# A nanobody against the strand of a PARP-type domain

An exposed β-strand poses a double problem: its backbone needs hydrogen-bond partners in the right register, while its nonpolar side chains need cover from water. The target here, a PARP-type domain-containing protein from a Candidatus Rokubacteria bacterium, presents such a strand to a nanobody. All structures and outcomes below come from computation, not from experiment.

Target sequence: MAVLGTRDVAAVVREKLAAGTLPCNAPTKMWVGNGSGRSCDACGQPITPSDIEYEPDFADPSVQVRFHQKCLDVWHQERARRV

Starting nanobody: QGQLVESGGGLVQPGGSLRLSCADAGSPISANSRAWYRQAPGKERELVARIFTDGSTMYADFVKGRFTISRDNAKSTLYLQMNSLKPEDTAMYYCARIEEIGSGEYYYWGQGTRVTVSA

Computed backbone of the complex, before any changes:
């Protein structure tokens, strides 16, 4: 578990940003609630009911992603690198 | 997060009424903007009504005077009075606490209460 997953999240996020499977643009709102059990779009692991789920909104309503808090931070950092 | 609790939903016939309530254990109801949002299966969350800290209100166009948002500061409770309900109003209804944090708006929402309008 801790051996590989955390180290790879930034790389996975970079690949998904490059492929267009994660949004690169800034969100318009942030929805904050308890985890629904759905998978984090960065790390692929469930966001459990004991976790906090972050769901950024975008101008394009078809863009639907969700993150753990730490994964959200990684997504923000990697978005910022894409000038 | 789990501090917002919606209630008052149920099954109602077209033309009927329901009053939704939202308790917030984490913050006085007048300290922030509050809103009701709804979400039907497969659809986006959409604004129903918002009340600002100064008491002014805003409604989505589809409300057309049928719903009234209000608050009771002494009971720390937000309300949505829903009259003349239509089948199109069937959805999960959520209350939200809206906080301006840094450069963004953060919408804290509860688990919701279900409203079903059917014959």

Numbering is sequential along each chain. The nanobody's third hypervariable loop, CDR3, runs alongside the strand, and binder E105, Y107 and framework W109 pair with the backbone of target M30 and V32. Binder Y37, R45, Y107 and W109 gather around target W31. Binder R45 also forms a salt bridge with target E55, and binder Q1 touches target I52.

Each step edits the working design, the best nanobody so far, and is compared with it.

## CDR3 along target K29 to V32

Step 1 is Y106F, which removes the hydroxyl from a ring lying against target M30 and V32. The variant is a poorer predicted binder and is dropped. It cannot be placed reliably on the target, so a role for the hydroxyl is only an inference.

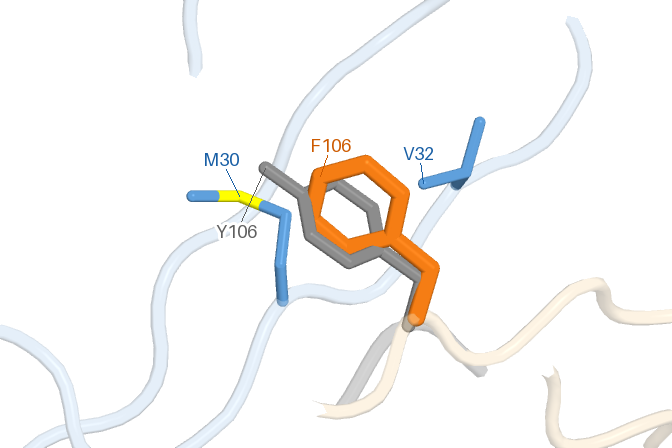
Y106F overlaid on the earlier pose near target M30 and V32, with the old side chain gray, the new one orange and target residues blue. These views use one predicted model apiece and draw its polar contacts as dashes; the text counts only contacts that most of the models share.

Step 2, Y106T/Y107F, changes that tyrosine and its neighbor, which rests on target K29 and W31. Predicted binding is poorer, with no dependable pose. Either the lost ring at 106 or the lost hydroxyl at 107 could be responsible.

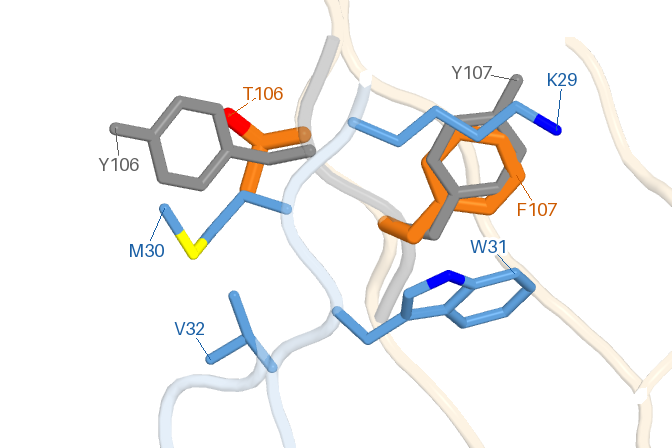
Y106T/Y107F overlaid on the earlier pose, with target K29 to V32.

Step 3 is E100D/Y106T. Binder E100 has no lasting contact with the target, while Y106 covers target M30 and V32. This too is a poorer predicted binder, and its placement is uncertain. Threonine offers less nonpolar surface, but the shorter acid may also affect the loop.

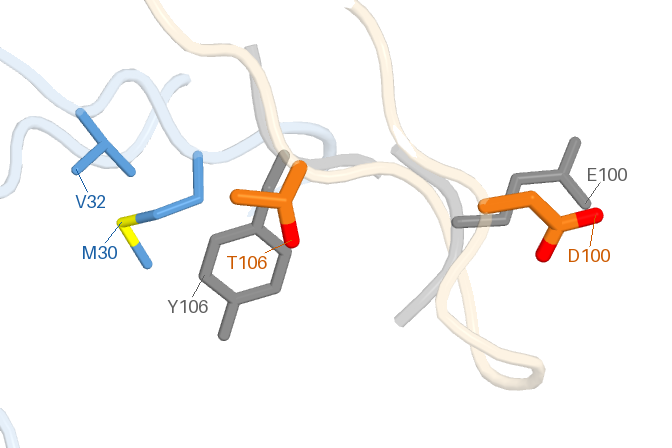
E100D/Y106T overlaid on the earlier pose, with target M30 and V32.

In step 4, Y107M puts a flexible thioether in place of the ring against target K29 and W31. The result is a poorer predicted binder whose contacts cannot be assigned. In this loop, methionine may fit those side chains less well than tyrosine does.

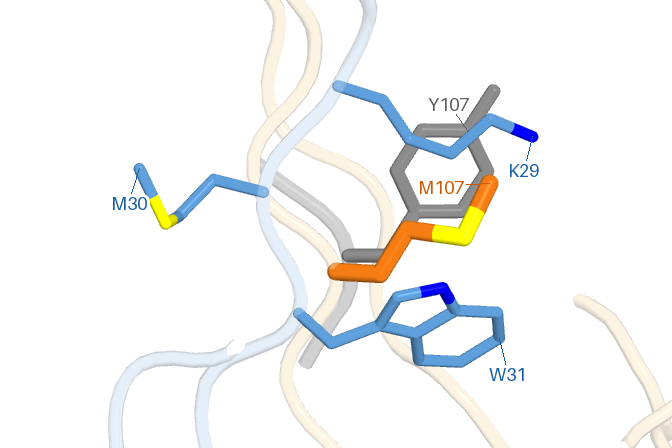
Y107M beside target K29, M30 and W31.

Step 5, Y106V/Y107F, alters both tyrosines that together cover target K29 to V32. Again the prediction is poorer and the pose unresolved. Like threonine, nonpolar valine falls short alongside F107, though the cost of each edit remains unknown.

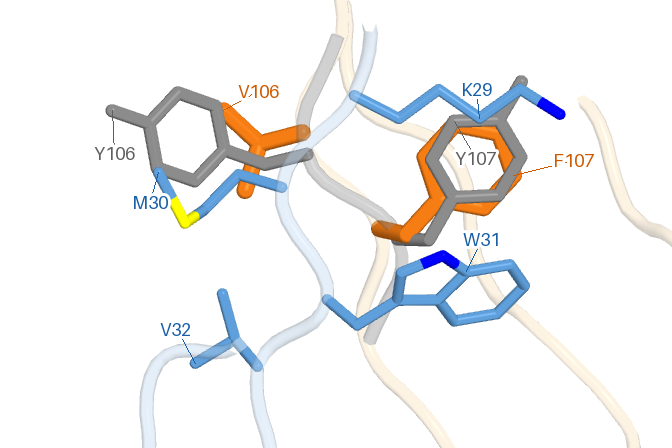
Y106V/Y107F overlaid on the earlier pose, with target K29 to V32.

Step 6 is E105H/Y107R. The glutamate bonds to target M30 through its backbone, and the tyrosine meets target K29 and W31. A poorer predicted binder results, without a trustworthy pose, and the start remains the working design. Arginine near target K29 might be repelled, but the histidine could also contribute.

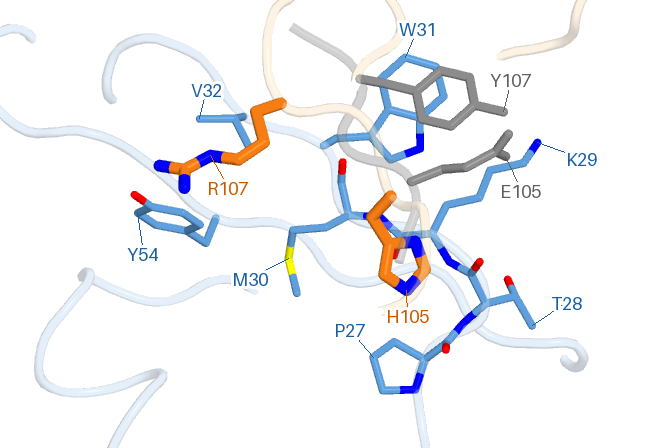
E105H/Y107R overlaid on the earlier pose, with target P27 to V32 and Y54.

## Binder positions 104 to 108 and the loop before the target strand

Step 7, G104V, adds a branched side chain where glycine makes no consistent target contact. The variant is a far better predicted binder and becomes the working design. V104 settles against target T28 and K29. Binder E105 gains a backbone hydrogen bond with target T28, and binder W109 now touches target V32 as well as bonding to it. Valine favors extended backbones, so it probably both adds contact and steadies a longer strand pairing.

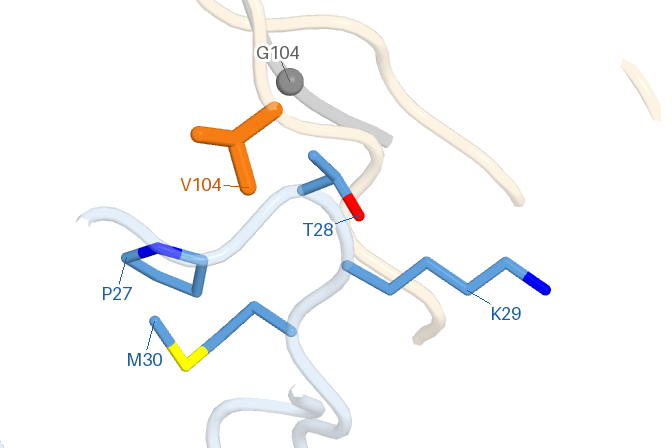
G104V beside target P27 to M30.

Step 8, Y107V/Y108R, replaces the ring on target K29 and W31 and the ring on target V32. Predicted binding is about the same, and the edits are not kept. Both new residues retain the old contacts, including the backbone bonds from 107 to target M30 and V32. With V104 present, these rings seem dispensable, at least in this combination.

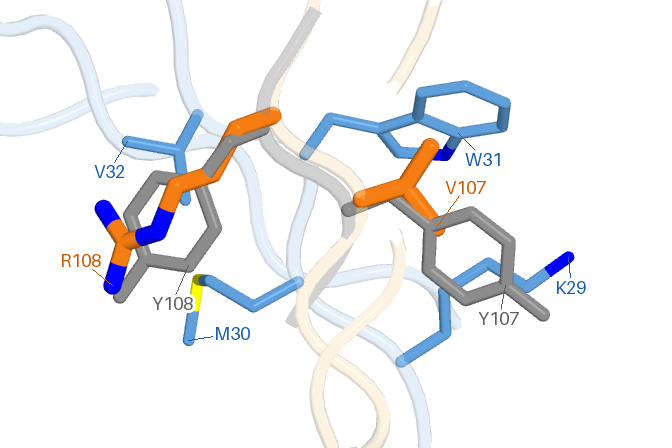
Y107V/Y108R beside target K29 to V32.

Step 9 is V104Y/E105Y. The valine touches target T28 and K29, and the glutamate pairs with the backbone of target T28 and M30. This is a far poorer predicted binder, with no credible placement. Adjacent large rings may crowd this end of the pairing, although neither is tested alone here.

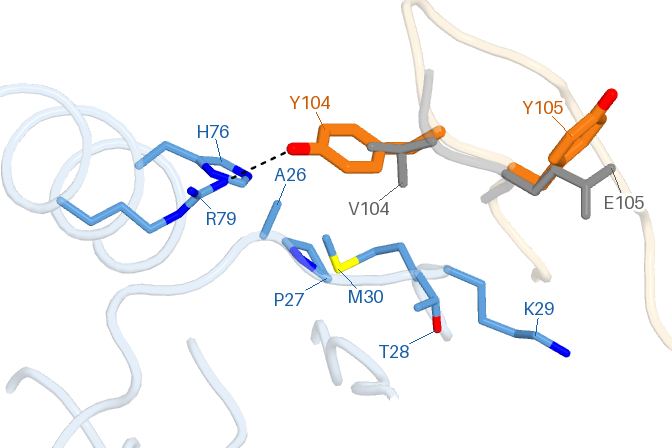
V104Y/E105Y with target A26 to M30, H76 and R79.

Step 10, V104I/E105S, edits the same residues facing target T28 to M30. It gives a better predicted binder, and both edits are carried forward. I104 still meets target T28 and K29, and S105 keeps the backbone bonds to target T28 and M30. Isoleucine's extra carbon may fill the space more fully, or serine may suit the site better than glutamate; this pair cannot separate the two.

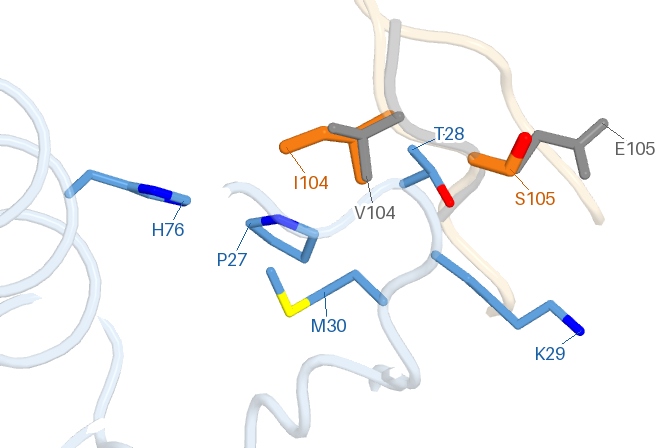
V104I/E105S with target P27 to M30 and H76.

## Backbone register and side chains around target M30

Step 11 is Y106W/Y107L. In the working design, Y106 now touches only target M30, while Y107 lies on target K29 and W31. Predicted binding is far poorer. Yet W106 reaches target M30, V32 and Y54, and L107 keeps the tyrosine's partners. The contacts do not explain the loss, a reminder that touching more of the target need not mean fitting it better.

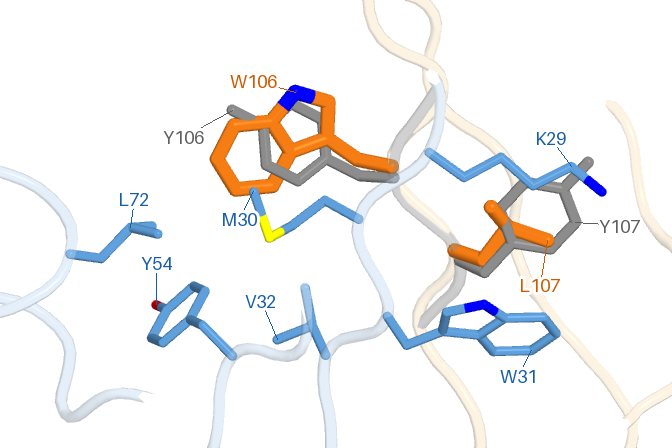
Y106W/Y107L with target K29 to V32, Y54 and L72.

In step 12, S105G strips the side chain from the residue whose backbone pairs with target T28 and M30. The variant is a far poorer predicted binder. The nanobody shifts, G105 bonds to target M30 and V32 instead, and binder Q1 leaves target I52. Glycine's flexibility plausibly lets the strand slip out of register, so a side chain can matter even where only the backbone makes contact.

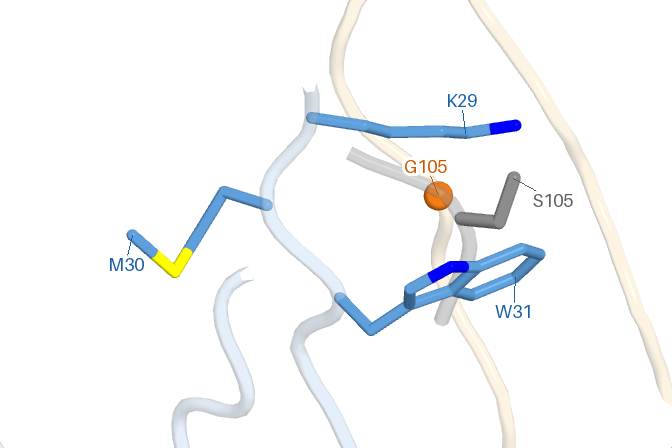
S105G near target K29 to W31, with the old binder overlaid on the new pose.

Step 13, Y106F/Y107H, changes the rings against target M30 and against target K29 and W31. It yields a far poorer predicted binder. Both positions keep their partners, but binder Q1 loses target I52. A subtle change in seating is possible, and it cannot be assigned to either edit.

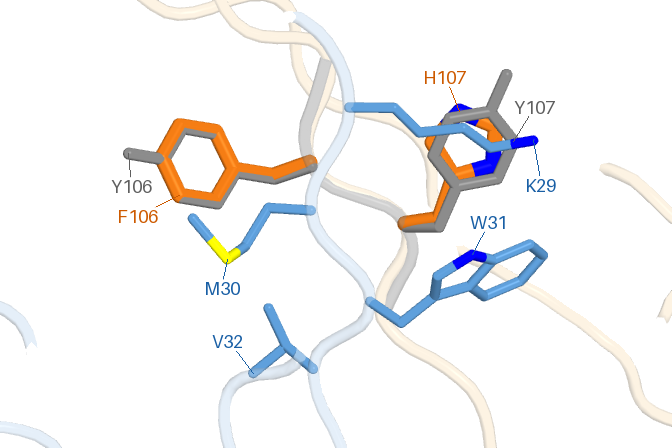
Y106F/Y107H beside target K29 to V32.

Step 14 is I104L/Y107L, replacing the isoleucine on target T28 and K29 and the tyrosine on target K29 and W31. The prediction is far poorer. L104 spreads across target P27 to M30 and L107 holds the old contacts, but binder S105 loses its bond to target T28, and binder Q1 parts from target I52. Leucine branches farther from the backbone than isoleucine and may support the strand less well, though L107 could share the blame.

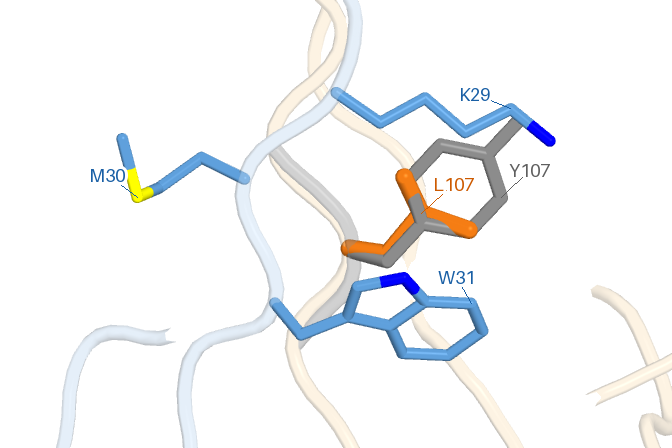
The Y107L edit beside target K29 to W31.

Step 15, S105D/Y106F, changes the serine paired with target T28 and M30 and the tyrosine resting on target M30. A far poorer predicted binder emerges. F106 still touches target M30, but D105 keeps only the bond to that residue. The pairing appears to fray at target T28, perhaps because aspartate is a poor strand former. Y106F was also unfavorable alone in step 1.

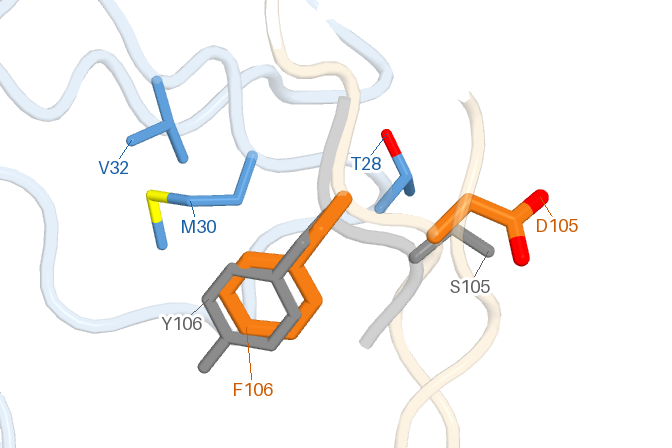
S105D/Y106F with target T28, M30 and V32.

In step 16, S105Y puts a large ring on the backbone that bonds to target T28 and M30. Predicted binding is far poorer. Both bonds survive, and binder I104 even gains contact with target P27, so the contacts offer no clear cause. The ring's bulk may be hard to accommodate, which would also fit step 9.

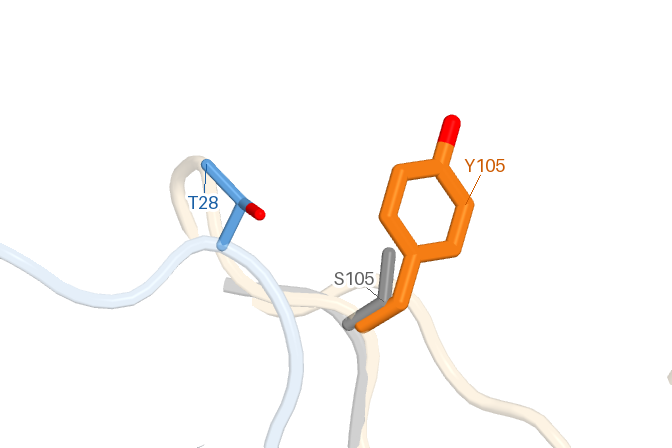
S105Y beside target T28.

Step 17, I104V/Y106W, shortens the side chain on target T28 and K29 and enlarges the one on target M30. This is a far poorer predicted binder. V104 holds only target K29, while W106 spans target M30, V32 and Y54. Binder Q111 picks up target N34, and binder Q1 loses target I52. Since valine served well in step 7, suspicion falls on tryptophan reseating the nanobody, but that edit is never isolated.

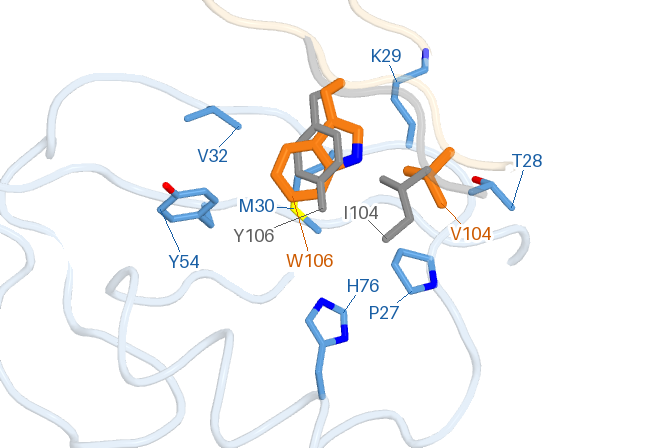
I104V/Y106W with target P27 to M30, V32, Y54 and H76.

Step 18 is I104S/Y107F. The isoleucine lies against target T28 and K29, and the tyrosine against target K29 and W31. The variant is a far poorer predicted binder and has no reliable pose. Serine gives up both branching and nonpolar surface at 104, a plausible cause, although F107 may contribute.

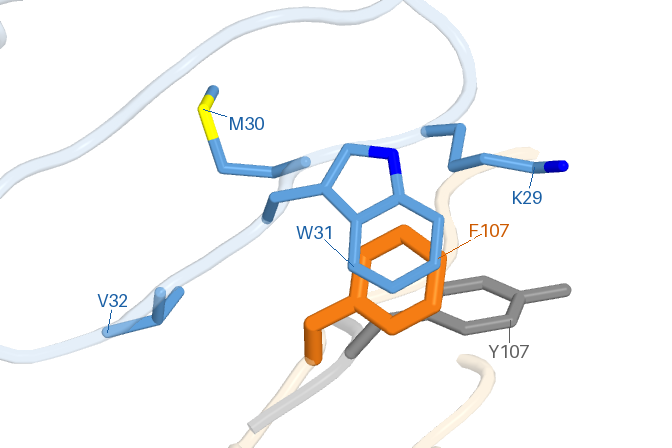
The Y107F edit overlaid on the earlier pose, with target K29 to V32.

## The whole interface

The best design is that of step 10, which differs from the start by G104I/E105S. It is a far better predicted binder than the start, and its modelled interface is moderately confident.

Final nanobody: QGQLVESGGGLVQPGGSLRLSCADAGSPISANSRAWYRQAPGKERELVARIFTDGSTMYADFVKGRFTISRDNAKSTLYLQMNSLKPEDTAMYYCARIEEIGSISYYYWGQGTRVTVSA

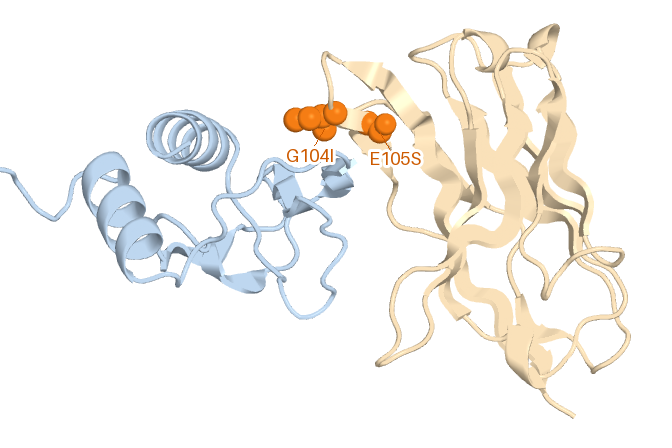
The final complex, with the target pale blue, the binder pale orange and the side chains that differ from the start as orange spheres.

The predictions favor a binder that pairs with the backbone of target T28, M30 and V32 through positions 105, 107 and 109. Framework Y37, R45 and W109 surround target W31, and R45 also bridges to target E55, though none of these is varied here.

At binder 104, they favor a β-branched nonpolar side chain, isoleucine or valine, against target T28 and K29. At 105, serine accompanies the best result and glutamate is workable. Tyrosine is the safest choice at 106, over target M30, and at 107, over target K29 and W31, although valine at 107 is tolerated together with arginine at 108.

The predictions argue against glycine at 104 or 105, tyrosine at 105, phenylalanine at 106 and methionine at 107. From combined edits only, they also discourage leucine, serine or tyrosine at 104, aspartate at 105 and tryptophan at 106. Overall, they favor keeping the strand in register out to target T28 over reaching for additional side-chain contacts.